Changing a nanobody against a DUF4274 protein

Target, a DUF4274 domain-containing protein from Erythrobacter sp. SG61-1L (possibly one domain of it): MSAAAFALTGTSAAAADNLDCMSRPFEAGDQEVVDGFVRDFDLVEWSVTGGGEVLADVMNARADMCAIEFGWSDEAGTDAFLWLIGGFLEQGLKANAPISAEEIGRLEASFAAADEARLLRSMGPQIDPDFYGTAEPSDDDLIYLGGLLENSGVAATDENATFTGALLAARLTRIHWARVFAKN

Starting binder, a 125-residue nanobody: QVQLQESGGGLVQAGGSLRLSCAASGRTSSIRVMGWFRQAPGKEREFVAAIITLVQFTKYVDSVKGRFTISRDNSKNTVYLEMNSLKPEDTAVYYCGAQRRKYRINTDESGYDYWGQGTQVTVSS

This is the structural model for those sequences.
């Protein structure tokens, strides 16, 4: 029996796959919702009120479609939803960045060179407190996180530090929820 | 298998403030939305406010916007409703509700899988 037969047995223990279904092109109306969120993204507004209900509806409809097509558990569908919003946050941040695309590339190189497990331990409580616990980052963790901006050579202004933290959080959200999804 | 327990209700003068709490226990990892409904005597239960867990998407009924604030403390699996500038019309039993499965706020009570037993809020004129 091939793994493609949805013989994933209907059991919640079966590993989920095909997360990239969430990223398929949206129909034009839904794409307009996504494009609007990305274009108009404001980190302060996001931090206070979150995203719009209409975007959440678009994302839920996509998760429903993918879950039917690929036999995802309810848990896998919700993990995929969280993975997707991490991607839209990353896109919105980049589209409205206070720094150039080249400077963003330097930040991303700094993130890639860092100890990923330490990044996830430090920022994980805000991403998935059920998995990482609720402890705030230690002073040493905060120094480590601050070093990411310094190592990139991007100017260490308050605005750039806030942007760097948000971009890292969005990136780690995608990494974490892709992994949790794959275990469902 | 999810239990919701409200607290913080009481009697308050018009213009006053109250903070309601709803603590979730049991198998809470499946909860995607938590929110508040209210029911005045002789009326149907009506939507007040809700929050999508982990991503802080919120929705309010128009009559409370600007006066009520919903928030969530992930560390305690607890949702709060901060109620300011209370009016006699806010008098009701306030119920905490929770939805499983999807990050979609329903404004209809039929979309909620779990309910608390309610807490009375009385606003005297």
């Amino acid at each position: 029996m091939s793994a493609a037969a949805f013989a994933l047995t209907g059991t919640s223990a079966a590993a989920a796959d095909n997360l990239d279904c969430m990223s398929r092109p949206f129909e034009a109306g839904d794409q307009e919702v996504v494009d609007g969120f990305v274009r108009d993204f404001d980190l302060v507004e996001w931090s206070v009120t979150g995203g719009g209900e209409v975007l959440a509806d678009v994302m839920n409809a996509r998760a429903d479609m993918c879950a039917i097509e690929f036999g995802w558990s309810d848990e896998a569908g919700t993990d995929a939803f969280l993975w997707l919003i991490g991607g839209f946050l990353e896109q919105g941040l980049k589209a409205n960045a206070p720094i150039s695309a080249e400077e963003i590339g330097r930040l991303e190189a700094s993130f890639a060179a860092a100890d990923e497990a330490r990044l996830l331990r430090s920022m994980g409580p805000q991403i998935d407190p059920d998995f990482y616990g609720t402890a705030e980052p230690s002073d040493d963790d905060l120094i480590y996180l601050g070093g990411l901006l310094e190592n990139s050579g991007v100017a260490a202004t308050d605005e750039n530090a806030t942007f760097t933290g948000a971009l890292l959080a969005a990136r780690l959200t995608r990494i974490h929820w892709a992994r949790v999804f794959a275990k469902n | 298998q999810v239990q919701l327990q409200e607290s913080g209700g009481g009697l308050v003068q018009a213009g006053g403030s109250l903070r309601l709490s709803c603590a979730a226990s049991g198998r809470t990892s499946s909860i995607r939305v938590m929110g508040w409904f209210r029911q005045a005597p002789g009326k149907e239960r009506e939507f007040v406010a809700a929050i999508i867990t982990l991503v802080q998407f919120t929705k309010y009924v128009d009559s409370v916007k600007g006066r009520f604030t919903i928030s969530r403390d992930n560390s305690k699996n607890t949702v709060y409703l901060e109620m300011n500038s209370l009016k006699p019309e806010d008098t009701a039993v306030y119920y905490c509700g929770a939805q499983r499965r999807k990050y979609r706020i329903n404004t209809d009570e039929s979309g909620y899988d779990y309910w608390g037993q309610g807490t009375q809020v009385t606003v005297s004129s």

The site is a mostly helical surface of the target, where hydrophobic residues such as Trp46, Phe81 and Leu82 mix with acidic ones and a glycine loop, Gly50 to Gly52. Nothing here is measured: all structures and effects on binding are model predictions. Numbering runs sequentially along each chain, without an antibody scheme. Each round changes the working design, the best so far. Initially this is the starting binder, which has no reliable predicted pose.

1. Q: Does the F57G variant weaken or strengthen the binder's association with the target? A: It is predicted to weaken it, and is dropped. The change strips an aromatic side chain from the binder's CDR2. Neither version settles into a dependable pose, so contacts cannot explain the loss.

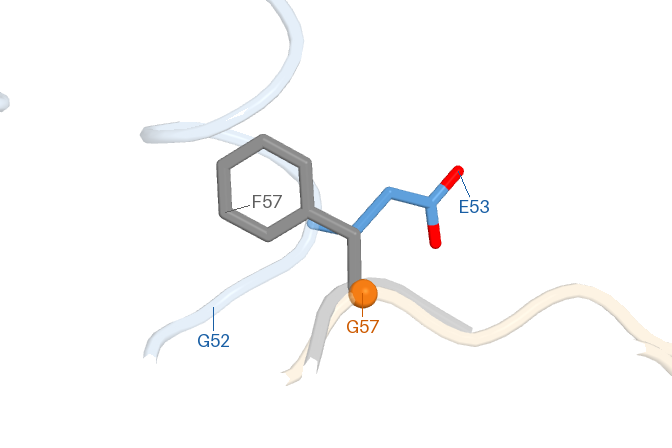
F57G near target Gly52 and Glu53, with the old binder laid onto the new pose, the old side chain gray, the new one orange and target residues blue. Here and below, any dashes link polar atoms that lie close in one sampled model; only those that persist from model to model count as bonds in the text.

2. Q: Does Q56G reduce the binder's affinity for the target? A: No, predicted affinity increases, and this becomes the working design. With Gln56 in CDR2 the binder has no clear placement, whereas Gly56 forms a backbone-to-backbone hydrogen bond with target Gly50. Glycine's small size and flexibility may let the main chains approach each other.

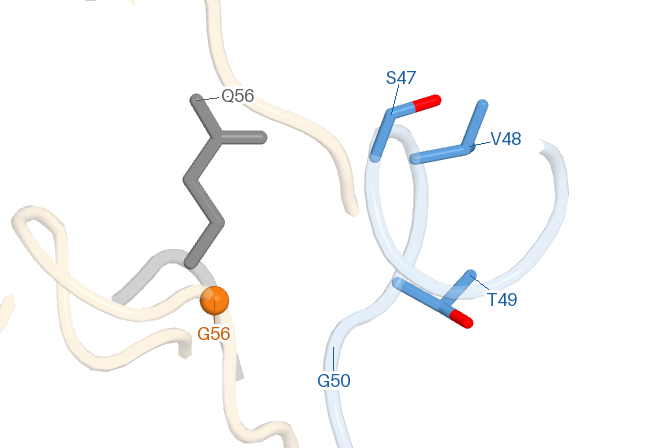
Q56G with target residues Ser47 through Gly50.

3. Q: Does R32S+K102V damage binding to the target? A: It does; modelled binding suffers, and the pair is discarded. Arg32 in CDR1 had grazed target Thr78, and Lys102 in CDR3 had grazed target Asp74. Without them the pose becomes uncertain again. Losing positive charge against an acidic target is a plausible cause, though either change could be responsible.

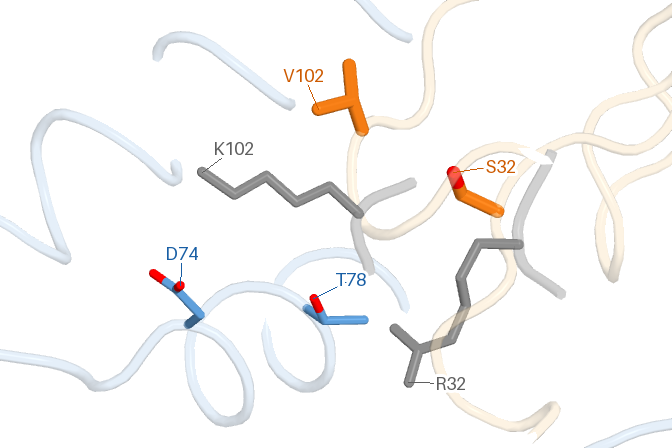
R32S+K102V with target Asp74 and Thr78.

4. Q: Does K102R+Y103A make this a better binder? A: Yes, a far better one by prediction, and both CDR3 changes are kept. Arg102 forms salt bridges with target Asp64 and Asp74, where lysine only brushed Asp74. Tyr103 had lain against target Thr78, Phe81 and Leu82. Ala103 retains the Phe81 contact and a backbone hydrogen bond to target Asn60, and adds one to Thr78.

Elsewhere, binder Ser30 and Arg32 engage target Asp130 and binder Ile52 meets Phe81, while CDR2 gives up contacts with target Thr49, Gly50 and Gly52. The smaller residue may let the binder reseat itself, but neither change is tested alone.

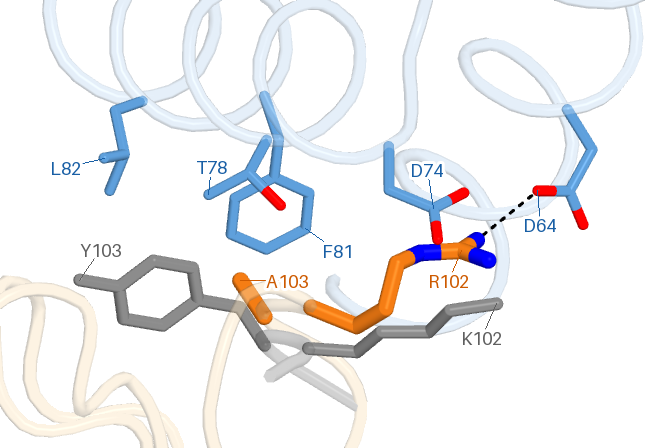
K102R+Y103A with target Asp64, Asp74, Thr78, Phe81 and Leu82.

5. Q: Does R101Y+N106P weaken or strengthen the association? A: Neither, in the model, so the working design stays. In CDR3, Tyr101 replaces arginine's salt bridge to target Glu75 with packing and preserves the backbone hydrogen bond to target Thr78. Position 106 has no lasting contact either way. That salt bridge appears replaceable.

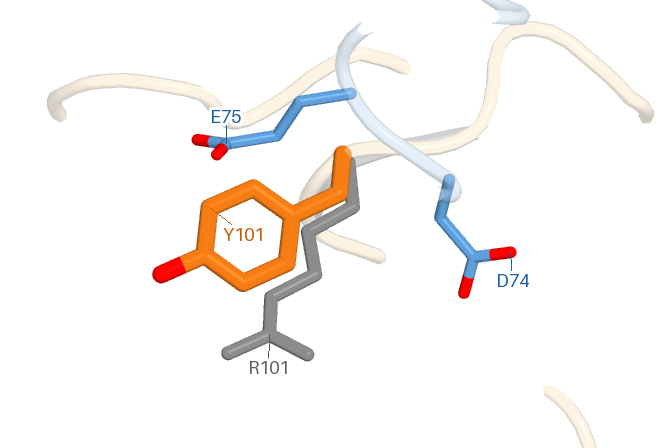
R101Y with target Asp74 and Glu75.

6. Q: Does S29P+G111E reduce affinity? A: No, computed affinity rises, and both changes carry forward. Ser29 in CDR1 only skimmed target Asp130, and Pro29 has no steady contact. Nor does CDR3 position 111, before or after. Proline might stiffen its loop, but the contacts do not explain the gain.

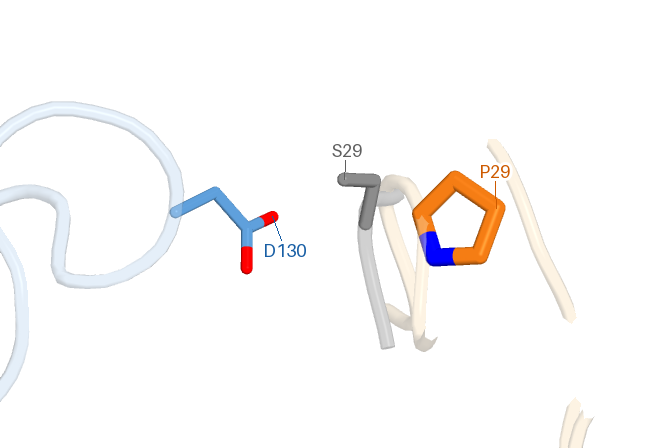
S29P with target Asp130.

7. Q: Does S30G+L54W damage binding? A: It does in the prediction, and the pair is set aside. Leu54 in CDR2 nestles against target Leu82, Pro129 and Trp177, whereas Trp54 holds only Leu82. In CDR1, the backbone hydrogen bond from position 30 to target Asp130 fades to a light touch. Tryptophan may be too bulky for its spot, although the effects are not separated.

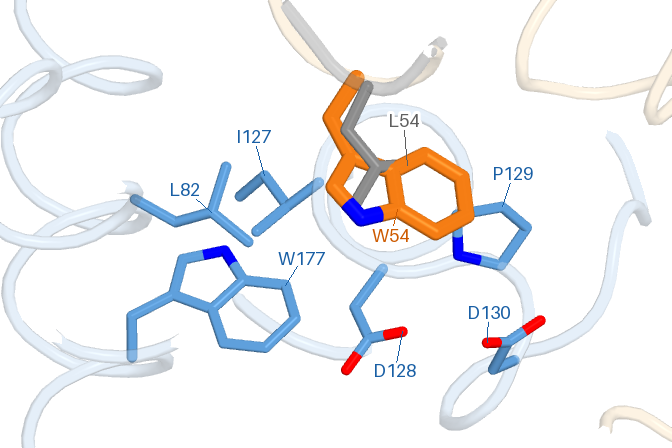
L54W with target Leu82, Pro129, Asp130 and Trp177.

8. Q: Does I31V+R104T make this a better binder? A: No, it is predicted to be far worse, and is not kept. Arg104 in CDR3 rests against target Asn60, hydrogen-bonds to its backbone and forms a salt bridge with target Asp64. Short, neutral Thr104 manages only a hydrogen bond to Asn60. Val31 in CDR1 loses isoleucine's faint contact with target Asp130. The missing salt bridge is the more visible suspect.

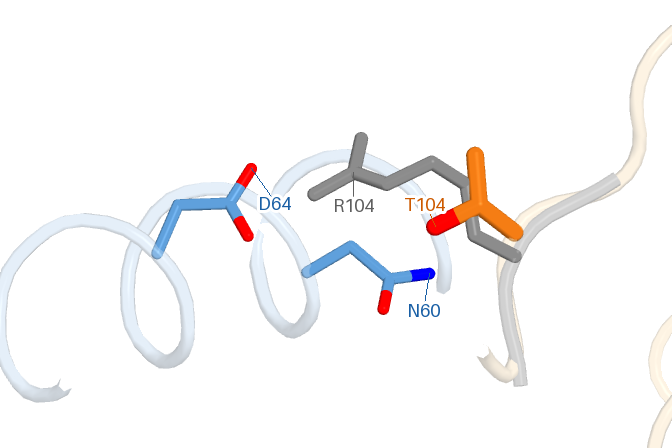
R104T with target Asn60 and Asp64.

9. Q: Does S30A+F57Y weaken or strengthen the association? A: It weakens it greatly in the model, and is dropped. Binder Phe57 sits among target Trp46, Gly51, Leu55, Ala56, Met59, Phe81 and Ile85. Tyr57 loses Leu55, Met59 and Ile85 and picks up Gly50 and Gly52, suggesting that its hydroxyl suits this oily pocket poorly. Ala30 also loses the hydrogen bond to target Asp130, and binder Ile52 leaves Phe81. New contacts, including a salt bridge from binder Lys59 to target Glu53, do not compensate.

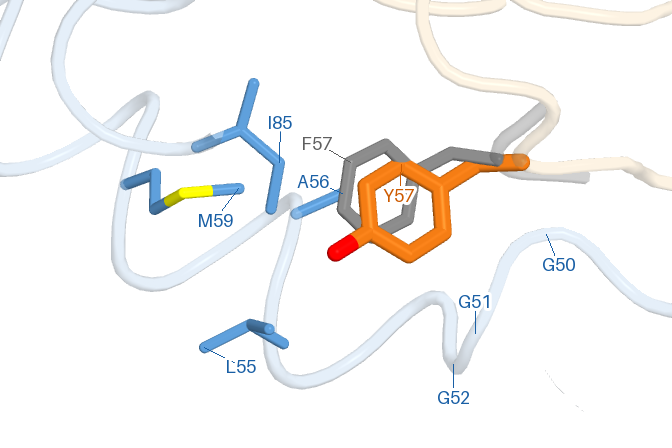
F57Y with the target's glycine loop, Leu55, Ala56, Met59 and Ile85.

10. Q: Does R32H+V55M reduce affinity? A: Yes, predicted affinity falls sharply, so the working design stands. His32 still lies against target Thr78 but lacks arginine's salt bridge to target Asp130. In CDR2, Met55 meets the same target residues as valine (Trp46, Leu82 and Ile85), while binder Phe57 slips from target Met59 toward Gly52. Lost charge, crowding by methionine or both could be the cause.

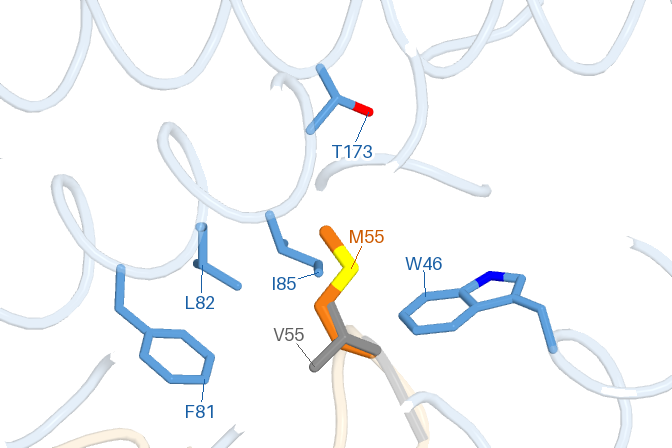
V55M with target Trp46, Phe81, Leu82 and Ile85.

11. Q: Does T28R+R102K damage binding? A: It doesn't; modelled binding is stable, and without a gain the pair is not adopted. Arg102 by now simply leans against target Asp74, and Lys102 does likewise while forming a salt bridge. Arg28 in CDR1 only brushes target Asp130, as threonine did. Either positive residue seems to serve at 102, which hints that Ala103 matters more to the gain in round 4.

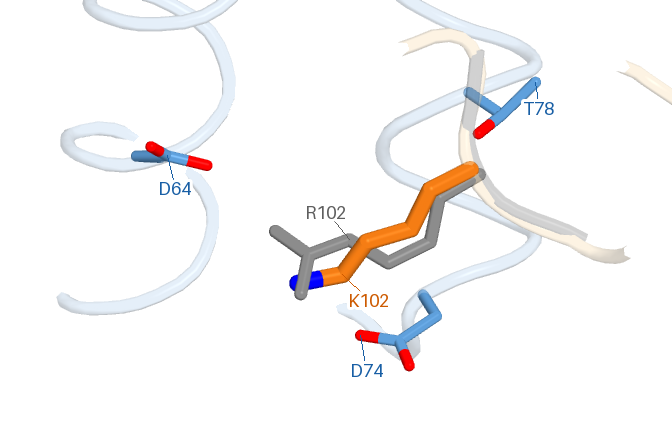
R102K with target Asp64, Asp74 and Thr78.

12. Q: Does S30G+I105L make this a better binder? A: Yes, by prediction it does, and it becomes the working design. Leu105 in CDR3 reaches target Glu53, where isoleucine had no steady partner. Binder Thr58 gains backbone-to-backbone hydrogen bonds with target Gly51 and Glu53, which may help anchor CDR2. Gly30 this time keeps the backbone bond to target Asp130, pointing to Trp54 as the likelier problem in round 7.

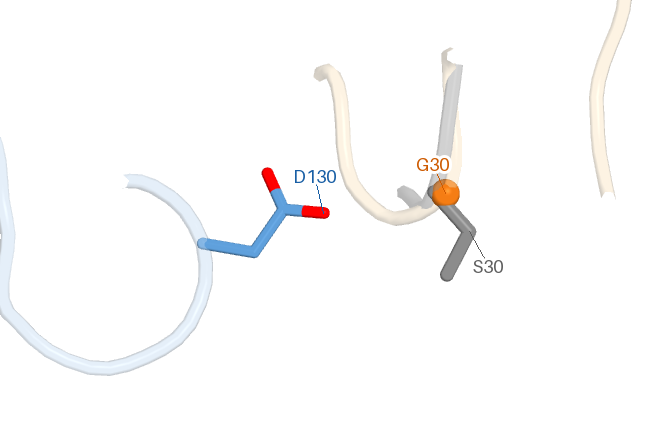
S30G with target Asp130.

13. Q: Does R101Y+A103V weaken or strengthen the association? A: It is computed to weaken it, and is discarded. Tyr101 again gives up the salt bridge to target Glu75. Val103 presses against target Thr78 and loses alanine's backbone hydrogen bond to it, while binder Thr58 loses its bond to target Glu53. Since Tyr101 is tolerated in round 5, valine's branched bulk is the likelier cause.

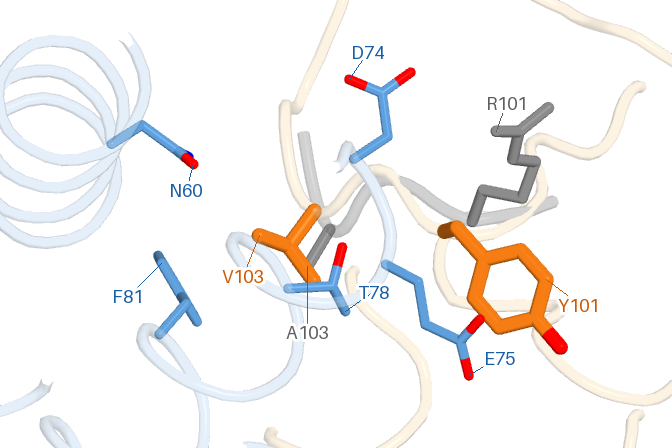
R101Y+A103V with target Asn60, Asp74, Glu75, Thr78 and Phe81.

14. Q: Does G56S+R104Q reduce affinity? A: Yes, modelled affinity decreases, and neither change is kept. Gln104 forfeits the salt bridge to target Asp64 and scarcely reaches target Asn60. Binder Gly56 only skimmed the glycine loop, whereas Ser56 meets target Trp46 and bonds to the backbone of target Gly51. However, Thr58 loses its bond to target Glu53. As in round 8, the setback accompanies a neutral residue at 104, suggesting that its charge matters.

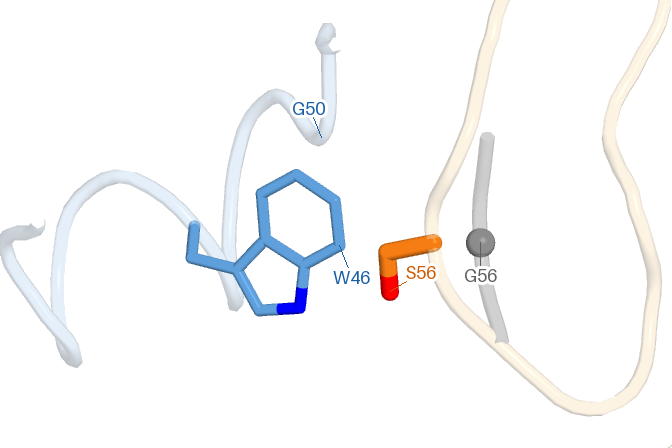
G56S with target Trp46 and Gly50.

15. Q: Does I31W damage binding? A: It does; predicted binding suffers badly, and isoleucine stays. Ile31 makes only glancing contact with target Asp130, and Trp31 has no stable contact. Binder Arg101 also loses hold of target Glu75, but round 5 suggests that this alone is insufficient explanation. The large ring may disturb how the binder's loops sit together.

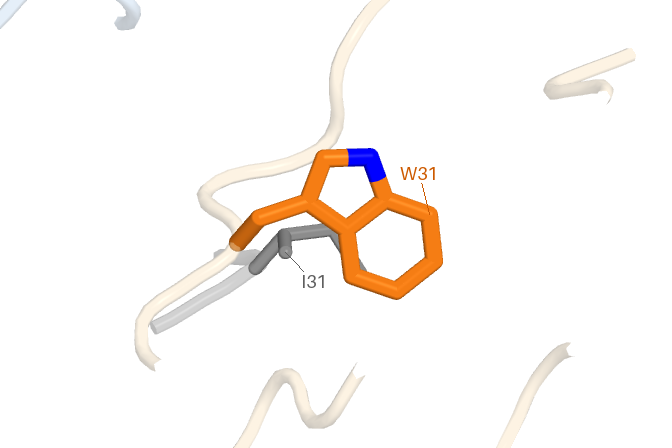
I31W, with no target residue close enough to be drawn.

16. Q: Does L54V+F57L make this a better binder? A: No, it is predicted to be about the same, so the working design stays. Val54 keeps target Leu82 and Trp177 but loses Pro129. Leu57 keeps target Trp46, Phe81 and Ile85 but no longer reaches Leu55, Ala56 or Met59. Binder Thr58 and Tyr60 gain hydrogen bonds to the backbone of target Thr49, possibly offsetting this. Somewhat smaller hydrophobic residues seem acceptable here.

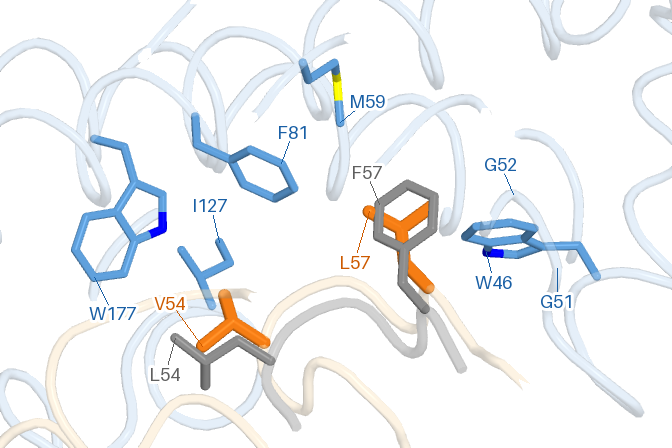
L54V+F57L with target Trp46, Gly51, Gly52, Met59, Phe81 and Trp177.

17. Q: Does R32F+R102H weaken or strengthen the association? A: It is predicted to weaken it severely, and is dropped. Phe32 keeps target Thr78 and adds Leu82 and Trp177, but cannot form a salt bridge with Asp130. His102 stays against target Asp74 without the salt bridge Arg102 now makes. Binder Leu54 also loses Trp177, and Ala103 its bond to Thr78. Extra hydrophobic contact apparently cannot replace these charges, echoing round 3.

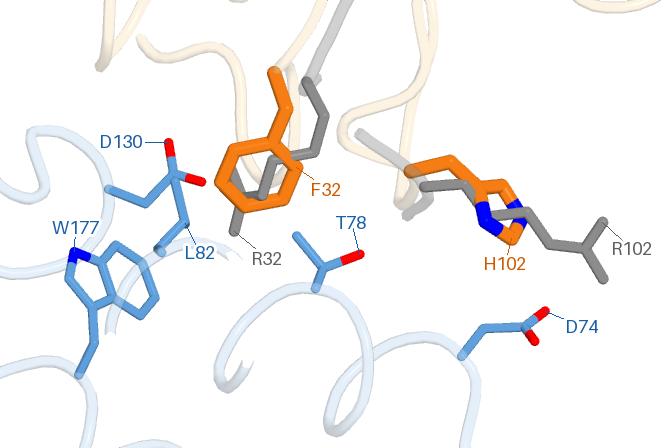
R32F+R102H with target Asp74, Thr78, Leu82, Asp130 and Trp177.

18. Q: Does E109P reduce affinity? A: No, computed affinity holds steady, and the change is not adopted. Neither glutamate nor proline at this CDR3 position makes lasting contact with the target, which probably explains the indifference.

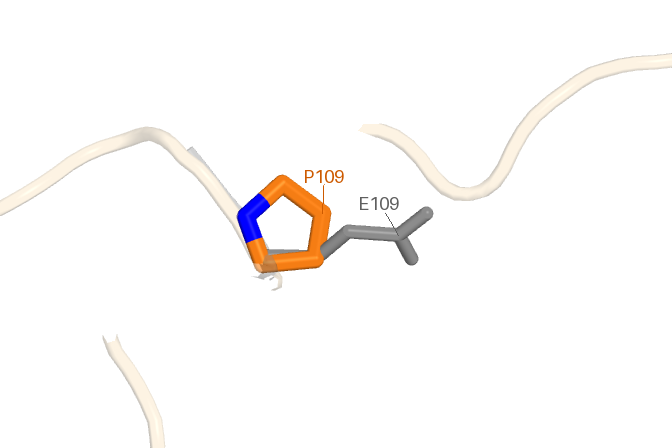
E109P, with no target residue near enough to be drawn.

The best design overall comes from round 12 and carries S29P+S30G+Q56G+K102R+Y103A+I105L+G111E. It has a confidently modelled interface and is predicted to bind far better than the start.

Final binder: QVQLQESGGGLVQAGGSLRLSCAASGRTPGIRVMGWFRQAPGKEREFVAAIITLVGFTKYVDSVKGRFTISRDNSKNTVYLEMNSLKPEDTAVYYCGAQRRRARLNTDESEYDYWGQGTQVTVSS

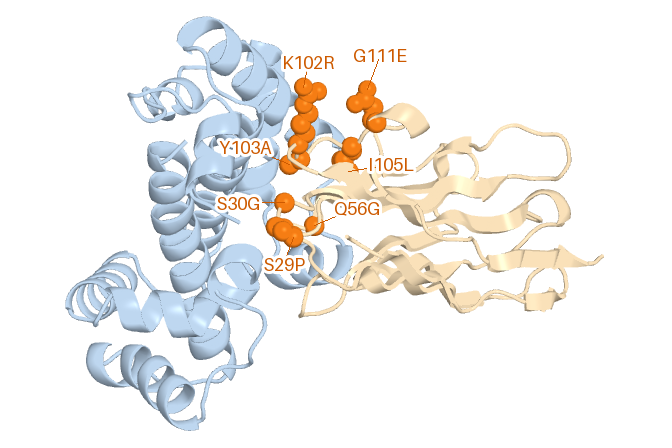
The final complex, with the target pale blue, the binder pale orange and side chains that differ from the start as orange spheres.

What does this target want from a binder? The predictions favor a hydrophobic CDR2 supported by positive charges, though most evidence comes from paired changes. Binder Phe57 fills the pocket around target Trp46, Phe81 and Ile85, with Ile52, Leu54 and Val55 covering neighboring hydrophobic surface. Leu57 with Val54 is tolerated. Binder Arg32 pairs with target Asp130, Arg104 with Asp64, and arginine or lysine at 102 with Asp74. Arg101's charge seems less important.

The predictions also favor small residues where the backbone approaches the target: Ala103 by target Asn60 and Thr78, and Gly56 by the glycine loop. Nearby, binder Thr58 bonds to the target's main chain and Leu105 meets target Glu53.

The clearest thing to avoid is tryptophan at 31. The predictions also argue against glycine or tyrosine at 57, added bulk at 54, 55 or 103, and neutral replacements at 32, 102 or 104.